The target is a reverse transcriptase zinc-binding domain-containing protein from Haplochromini, possibly just one domain of it.

Target sequence: MSMLVLNYWTPSKLVRLKLVDNDTCWKCHEEAGTLVHMLYTCRKNDYLWDGIINLVNDIFKLNRSKSPAVCVLGLLPDNSILSRRQRLWMRLAFITGCRIILRHWKSSSPCSLREWTEQMSKMALYERVV

Starting antibody Fv: VH: EVHLVESGGALVKPGGSLKLSCAASGFTSIFNYMSWVRQTPDKRLEWVATILYLFGTIYYPDSVKGQFTISRDNAKNTLYLQMSSLKSEDTAMYYCSIYNPLSDHYWGQGTSVTVSS VL: DVLMTQTPLSLPVSLGDQASISCKSSQSLLNSYGNNNLEWYLQKPGQSPKLLVYKASNLYSGVPDRFSGSGSGTDFTLKISRVEAEDLGTYYCFQRDYSSNAFGGGTKLEIK

Computed backbone of the complex, before any changes:
Amino acid sequence: MSMLVLNYWTPSKLVRLKLVDNDTCWKCHEEAGTLVHMLYTCRKNDYLWDGIINLVNDIFKLNRSKSPAVCVLGLLPDNSILSRRQRLWMRLAFITGCRIILRHWKSSSPCSLREWTEQMSKMALYERVV
Amino acid sequence: EVHLVESGGALVKPGGSLKLSCAASGFTSIFNYMSWVRQTPDKRLEWVATILYLFGTIYYPDSVKGQFTISRDNAKNTLYLQMSSLKSEDTAMYYCSIYNPLSDHYWGQGTSVTVSS
Amino acid sequence: DVLMTQTPLSLPVSLGDQASISCKSSQSLLNSYGNNNLEWYLQKPGQSPKLLVYKASNLYSGVPDRFSGSGSGTDFTLKISRVEAEDLGTYYCFQRDYSSNAFGGGTKLEIK
């Protein structure tokens, strides 16, 4: 499990520490920039997470809804249809989604599904997950 | 950038066997579905087999299940179709094709298989 | 398996005409994400098939905007607003459901 909450500054954390006056998300400019918002609920992340969930559902023939528990925390429901190797790969898929959002943490560039597929392919070659 | 080249097509007698190859260059994604599609002399297109790079999951239509075996060699970036118990209705141009969920599509030029007594 | 039925089988046209090709599937192609798993291909003589439209209505890269795809569920249409000589050939619809796939019978677009 790769939870990154301890090392990343969010708008809400910066206000709580009195370093800035405004806790609004610097990507959407619409809501408080909490960690859960910055990694998941921000509308700027919808295309990435929807893309990842749709792709995972297509590959494994599932009908799973996205959630912060799945996408951010990597908490997968037990599924007797999937092997242990397939479930581990699925956790890696969601962790990689988070890593892409973190790569673009202060950037105005949108997170792309194509970047995610490239990162997943690179990791599979080096870590022999496939 | 992906380039596909099929080979191994031949004239064979009914009941014979044949193994087709598809060499791919520029392959970069674990999300590729790699397929064999055939075109019969009357120009109908038929899907015959698919393998997903990820986990090697394999799919066949009922019409060829048990007759054809798709496989791959990732080190050679090559897709195979092992055909057995060939019949005249298996006469076709056999294409290798790649598709992925980002809608990248690639087709080879085909290799010809003729089954004739 | 899904049965894909194309009409017409042959479509004679004059250059500059509008052309319309129908594809009907025996089962709905609309998936749970709201996408239709339907593609359109053009095959010119001596060539492999080339993708024109994916997910029923999205033009593939490099395809001219005189092509358009429409429809949902079981009924789909490919339209060419002004036929050009390079558009002649055989058109196929294709149901793509990663684990099970099917082509339509083809529609030959030819000069009247």

The site combines a hydrophobic helical surface (Leu55, Ile59, Phe60, Trp89) with a polar edge (Asn54, Asp58 and loop residues Lys61 and Asn63). Numbering is sequential along each chain, and numbered residues without a heavy-chain or light-chain label are the target's. All structures and binding effects here are model predictions, not experimental findings. The parent sequence is the best design so far.

## Mutant 1

Is light-chain p.Asn31Arg/p.Ser32Thr/p.Asn101Asp enhancing, neutral or detrimental for predicted affinity? Of the original residues, only the serine makes steady contact, hydrogen-bonding to Asn63.

Prediction: Enhancing, and this becomes the parent sequence. The pose shifts, arginine forms a salt bridge with Asp58 and bonds to Leu62's backbone, and threonine adds backbone bonds with Asn63. These links plausibly help, though no edit is isolated.

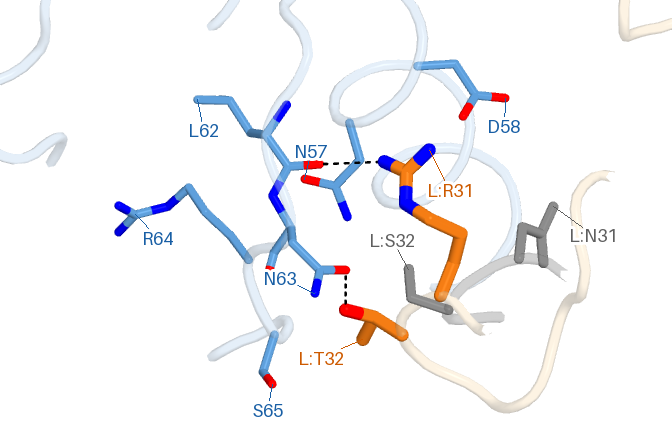
Light-chain p.Asn31Arg/p.Ser32Thr near Asp58, Leu62 and Asn63, with old side chains gray, new ones orange and target residues blue. Each close-up shows one of several predicted models, with close polar atoms joined by dashes; the text follows the consensus of the predictions, so the two can differ.

## Mutant 2

Which is predicted to bind more strongly, the parent sequence or heavy-chain p.Tyr53Ile/p.Phe55Pro/p.Leu102Phe? The tyrosine lacks steady contacts, the original phenylalanine rests against Phe60, Arg85, Gln86 and Trp89, and the leucine meets Thr117.

Prediction: The parent sequence, by far. The mutant cannot be placed reliably, possibly because aromatic packing is lost.

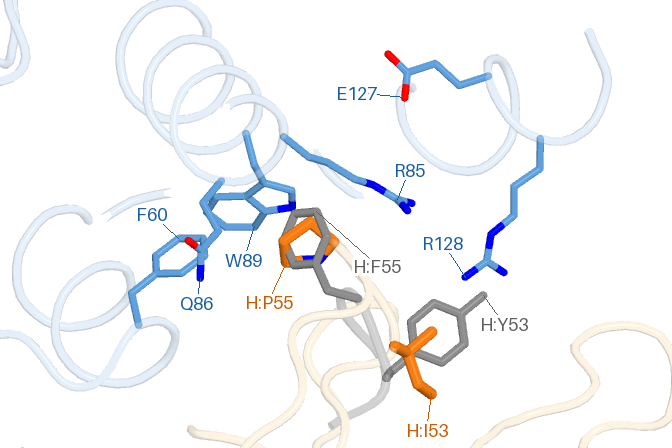
Heavy-chain p.Tyr53Ile/p.Phe55Pro near Phe60, Trp89 and Glu127.

## Mutant 3

Could heavy-chain p.Tyr53Val/p.Asp104Gly cost the binder some of its modelled grip? Neither original residue steadily touches the target.

Prediction: Yes, the modelled grip loosens. Neither replacement makes steady contact, and small gains and losses elsewhere offer no clear explanation.

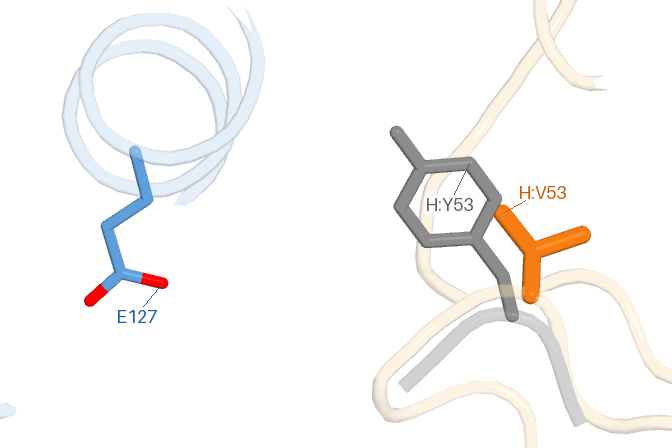
Heavy-chain p.Tyr53Val near Glu127.

## Mutant 4

How would you classify heavy-chain p.Thr57Asp with light-chain p.Tyr98Phe/p.Ser99Thr? The original threonine grazes Gln86, the tyrosine lies against Asp58, and the serine hydrogen-bonds to Lys61.

Prediction: Strongly detrimental. No dependable pose emerges, leaving the cause unresolved.

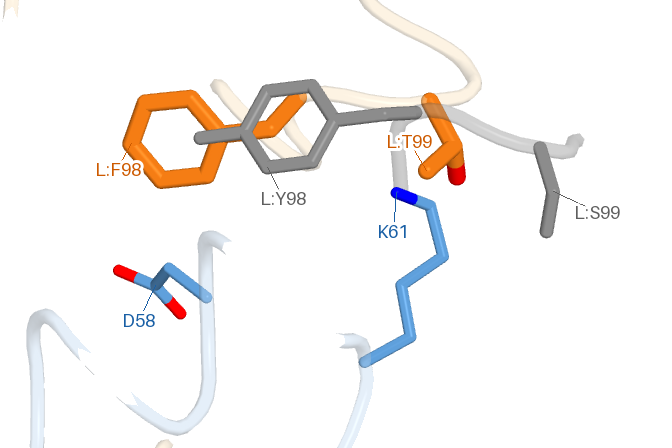
Light-chain p.Tyr98Phe/p.Ser99Thr near Asp58 and Lys61.

## Mutant 5

Which ranks higher, the parent sequence or heavy-chain p.Leu52Lys with light-chain p.Tyr33Asn? The leucine brushes Ile59, while the tyrosine contacts Ile53, Ser65 and Lys66.

Prediction: Neither; they look equivalent. Lysine hydrogen-bonds to Ile59's backbone and asparagine to Asn54. However, the lysine nears positively charged Lys61, and light-chain Arg31 loses its salt bridge, perhaps cancelling the gains.

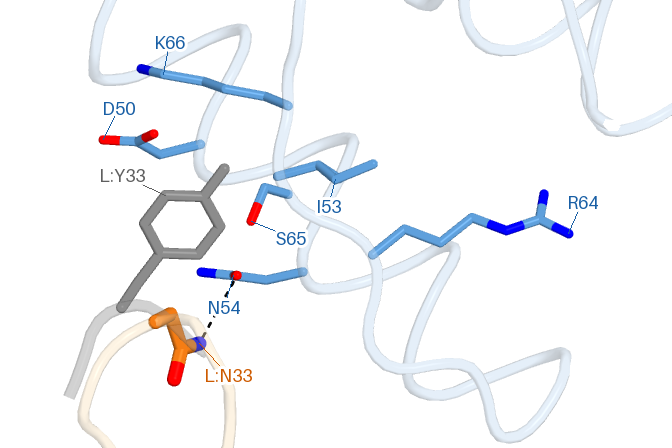
Light-chain p.Tyr33Asn near Ile53, Asn54 and Lys66.

## Mutant 6

Could heavy-chain p.Leu52Lys with light-chain p.Asn35Glu weaken the predicted hold? The outgoing residues only graze Ile59 and Asn54, respectively.

Prediction: Yes, the hold is expected to weaken. Lysine bonds to the backbones of Asp58 and Ile59, while glutamate hardly reaches Asn54. These contacts do not explain the decline.

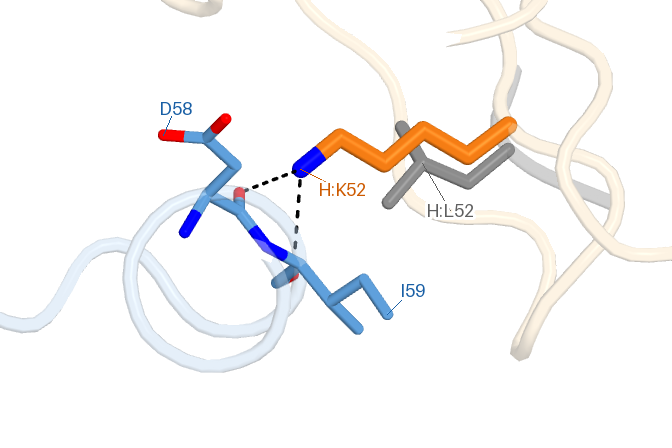
Heavy-chain p.Leu52Lys near Asp58 and Ile59.

## Mutant 7

Is heavy-chain p.Phe55Val/p.Tyr59Glu enhancing, neutral or detrimental? The phenylalanine covers the patch around Phe60 and Trp89, and the tyrosine leans on Lys61.

Prediction: Severely detrimental, with no convincing bound arrangement. Removing both rings probably sacrifices too much packing surface.

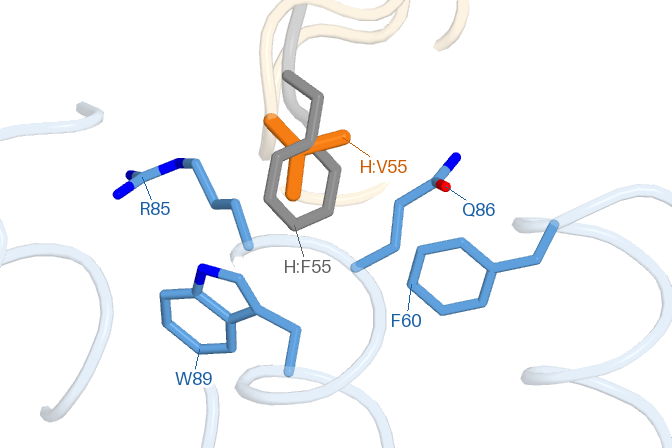
Heavy-chain p.Phe55Val near Phe60, Arg85, Gln86 and Trp89.

## Mutant 8

How does heavy-chain p.Leu54Pro with light-chain p.Tyr33Arg/p.Ser99Gly rank against the parent sequence? The leucine contacts Ile59 and Trp89, the tyrosine meets Ile53, Ser65 and Lys66, and the serine bonds to Lys61.

Prediction: The parent sequence is expected to bind far more strongly. The mutant's placement is uncertain, perhaps because three contact points change together.

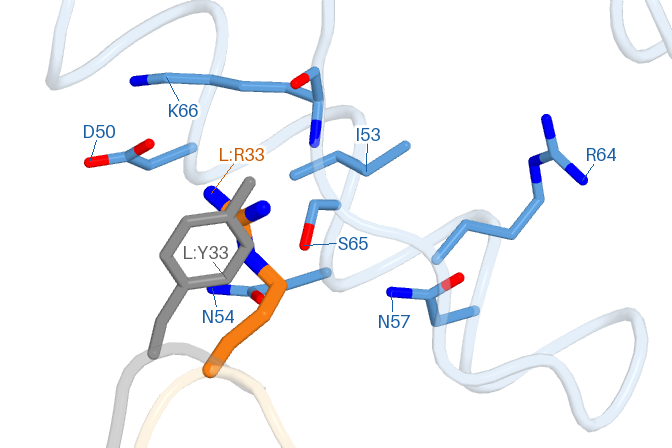
Light-chain p.Tyr33Arg, overlaid on the parent's pose, near Ile53, Ser65 and Lys66.

## Mutant 9

Could heavy-chain p.Leu52Asn with light-chain p.Asn35Leu cost some predicted grip? The residues being replaced skim Ile59 and Asn54, respectively.

Prediction: Yes, the modelled grip loosens greatly, and no trustworthy pose remains. Such faint original contacts cannot account for this.

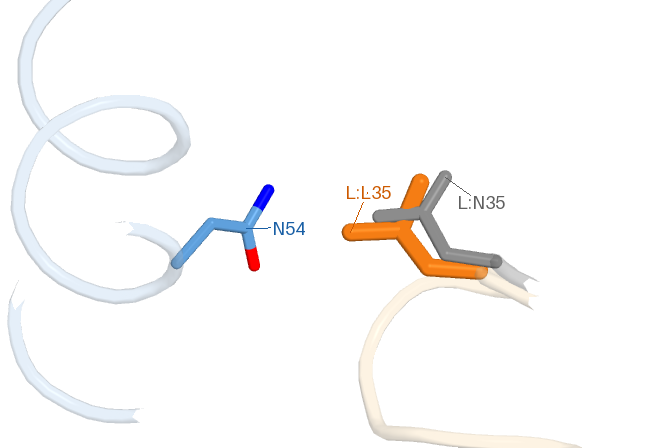
Light-chain p.Asn35Leu near Asn54.

## Mutant 10

How would you classify heavy-chain p.Leu52Lys/p.Tyr53Val with light-chain p.Asp97Val? The leucine brushes Ile59, the tyrosine has no steady partner, and the aspartate forms a salt bridge with Lys61.

Prediction: Enhancing, and all three edits carry forward. Lysine bonds to Ile59's backbone, heavy-chain Val53 meets Val130, and heavy-chain Tyr33 gains packing and a hydrogen bond with Asp58. Together these may outweigh the lost salt bridges to Asp58 and Lys61 and the added positive charge near Lys61.

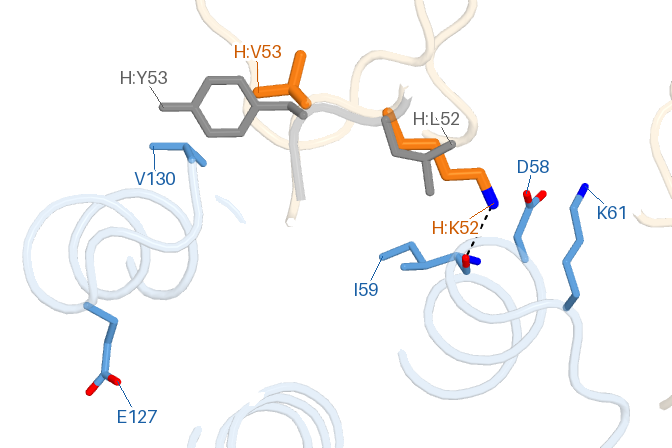
Heavy-chain p.Leu52Lys/p.Tyr53Val near Ile59, Lys61 and Val130.

## Mutant 11

Which is expected to bind more strongly, heavy-chain p.Phe31Thr/p.Tyr59Asp/p.Leu102Ile or the new parent sequence? The phenylalanine nestles among Leu55, Ile59, Trp89, Trp116 and Thr117. The tyrosine touches Lys61, and the leucine contacts Leu55 and Thr117.

Prediction: The parent sequence, by a wide margin. The mutant finds no reliable pose, possibly because small, polar threonine cannot fill the ring's hydrophobic space.

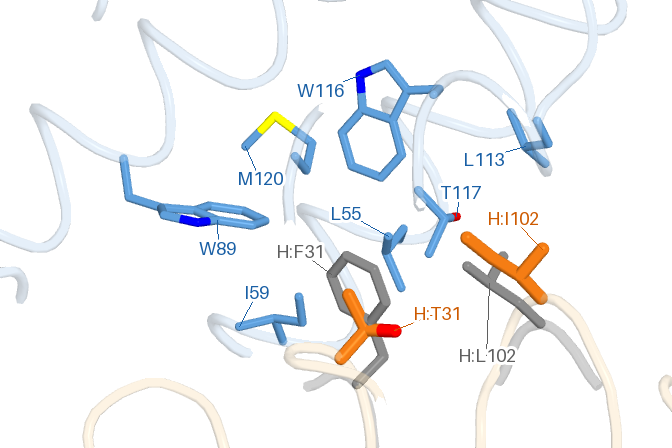
Heavy-chain p.Phe31Thr/p.Leu102Ile near Leu55, Trp89 and Thr117.

## Mutant 12

Could heavy-chain p.Phe31Met/p.Pro101Leu with light-chain p.Arg31Val loosen the modelled grip? The phenylalanine occupies that same hydrophobic cluster, the proline touches Leu55, and the arginine engages Leu62 and Asn63.

Prediction: Yes, greatly. Methionine misses Leu55, valine has no steady partner, and leucine spreads onto Asp58 and Ile59, where heavy-chain Tyr33 loses contacts. Crowding by the leucine may contribute.

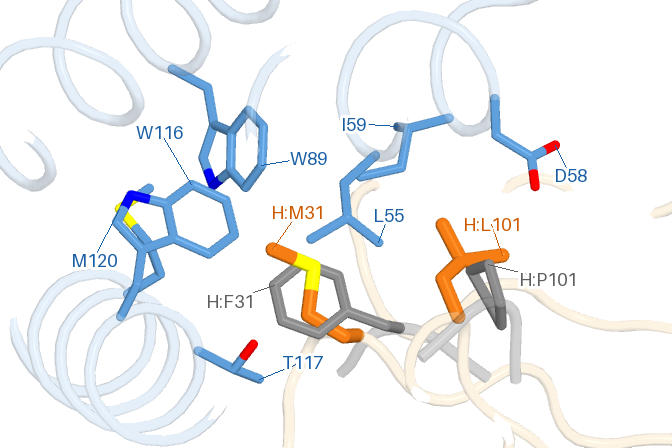
Heavy-chain p.Phe31Met/p.Pro101Leu near Leu55, Asp58 and Trp89.

## Mutant 13

Is heavy-chain p.Val53Leu/p.Pro101Leu with light-chain p.Tyr98Pro enhancing, neutral or detrimental? The valine meets Val130, the original proline touches Leu55, and the tyrosine's backbone bonds to Lys61.

Prediction: Strongly detrimental. Heavy-chain Leu53 only grazes Arg128, and light-chain Pro98, lacking a backbone NH, loses the Lys61 bond. Heavy-chain Leu101 again reaches Asp58 as heavy-chain Tyr33 loses contact there, suggesting competition for space.

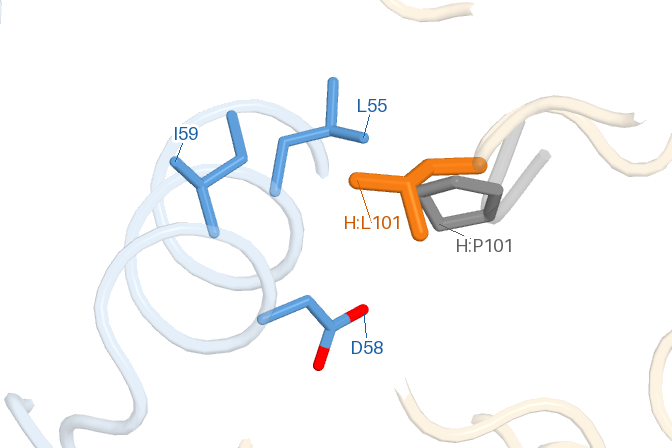
Heavy-chain p.Pro101Leu near Leu55, Asp58 and Ile59.

## Mutant 14

How does heavy-chain p.Phe55Pro/p.Tyr59Trp with light-chain p.Ser99Arg rank against the parent sequence? The phenylalanine covers the Phe60 patch and shares a backbone bond with Val129. The tyrosine rests on Lys61, which the serine grazes.

Prediction: The parent sequence has much stronger computed binding, and the mutant's pose is unresolved. Proline offers neither an aromatic ring nor a backbone NH, a likely handicap.

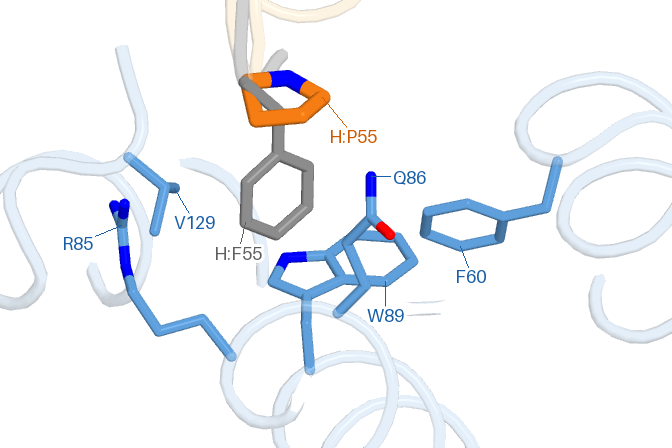
Heavy-chain p.Phe55Pro, overlaid on the parent's pose, near Phe60, Trp89 and Val129.

## Mutant 15

Could heavy-chain p.Tyr33Phe/p.Tyr59Lys with light-chain p.Tyr33Asp cost any predicted grip? In order, these tyrosines contact Asp58 and Ile59; Lys61; and Ile53, Ser65 and Lys66.

Prediction: No, the modelled grip stays about the same. Phenylalanine lies against Asp58 and Ile59 without hydrogen bonds, while the other replacements make little contact. A new salt bridge from light-chain Asp101 to Lys61 may compensate.

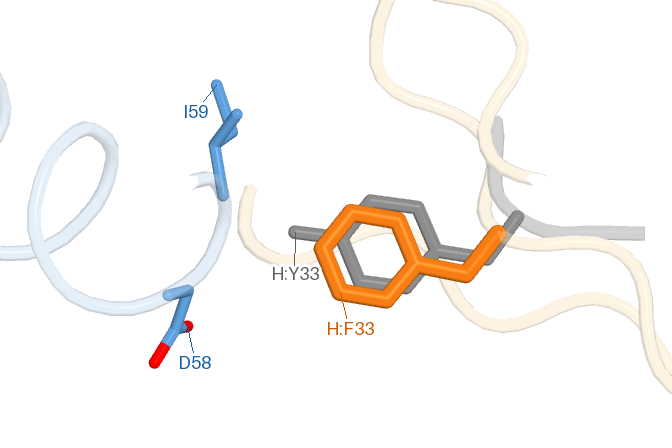
Heavy-chain p.Tyr33Phe near Asp58 and Ile59.

## Mutant 16

How would you classify light-chain p.Tyr33Asn/p.Leu59Arg? The tyrosine touches Ile53 and Ser65 and bonds to Lys66's backbone, while the leucine lacks steady contacts.

Prediction: Enhancing, and this becomes the parent sequence. Asparagine hydrogen-bonds to Asn54, and arginine finds no steady partner. That bond may help, but it also forms in neutral mutant 5, so the credit remains uncertain.

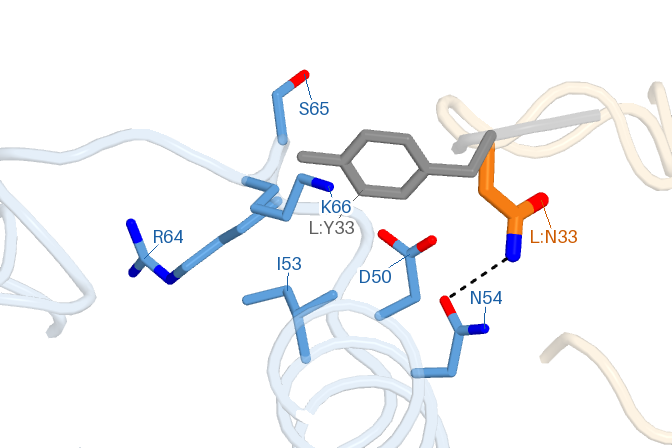
Light-chain p.Tyr33Asn near Asn54, Ser65 and Lys66.

## Mutant 17

Which is predicted to bind more strongly, the parent sequence or heavy-chain p.Ser103Gly with light-chain p.Asn35Glu/p.Asn36Ser? None of the original residues steadily contacts the target.

Prediction: Neither; they look equivalent, and the parent sequence stays. Glutamate brushes Asn54, and a hydrogen bond to Asn63 passes from light-chain Thr32 to light-chain Arg31, apparently an even trade.

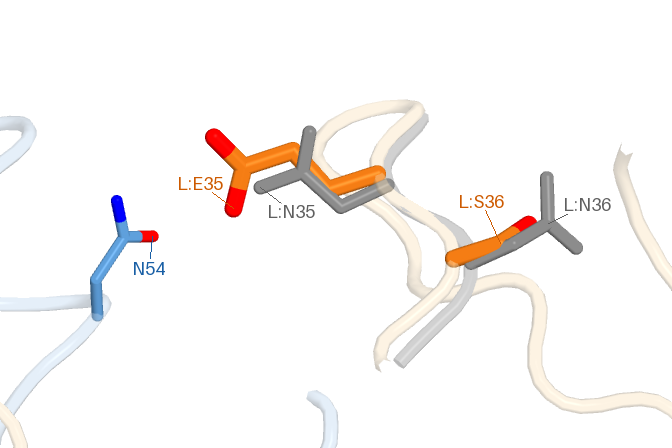
Light-chain p.Asn35Glu/p.Asn36Ser near Asn54.

## What the predictions favor

The best design is mutant 16, which includes the edits of mutants 1 and 10. It is predicted to bind far better than the start, with moderate confidence in its modelled interface.

Final sequence: VH: EVHLVESGGALVKPGGSLKLSCAASGFTSIFNYMSWVRQTPDKRLEWVATIKVLFGTIYYPDSVKGQFTISRDNAKNTLYLQMSSLKSEDTAMYYCSIYNPLSDHYWGQGTSVTVSS VL: DVLMTQTPLSLPVSLGDQASISCKSSQSLLRTNGNNNLEWYLQKPGQSPKLLVYKASNRYSGVPDRFSGSGSGTDFTLKISRVEAEDLGTYYCFQRVYSSDAFGGGTKLEIK

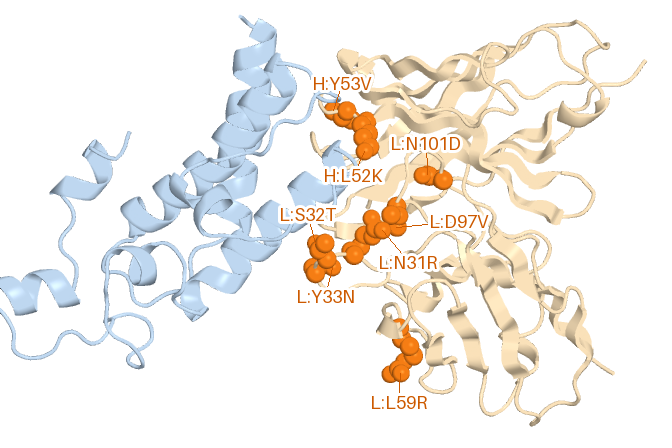
The final complex, with the target pale blue, the binder pale orange and side chains that differ from the start as orange spheres.

On the hydrophobic helices, the predictions favor aromatic heavy-chain Phe31 and heavy-chain Phe55 around Trp89, supported by nonpolar side chains at heavy-chain positions 30, 54, 101 and 102. Around Asp58 and Ile59, they favor heavy-chain Lys52, alongside its companion edits, donating hydrogen bonds to the target backbone. An aromatic ring at heavy-chain position 33 also suits this spot, though its hydroxyl appears dispensable.

Along the polar edge, they favor hydrogen bonds: light-chain Thr32 to Asn63, with light-chain Arg31 packed alongside, light-chain Asn33 to Asn54, and the backbone of light-chain positions 96 and 98 to Lys61. Salt bridges appear optional.

The predictions argue against replacing either phenylalanine with a nonaromatic residue, putting leucine at heavy-chain position 101, or introducing proline at heavy-chain positions 54 and 55 or light-chain position 98. Every mutant combines edits, so each single-position lesson remains an inference.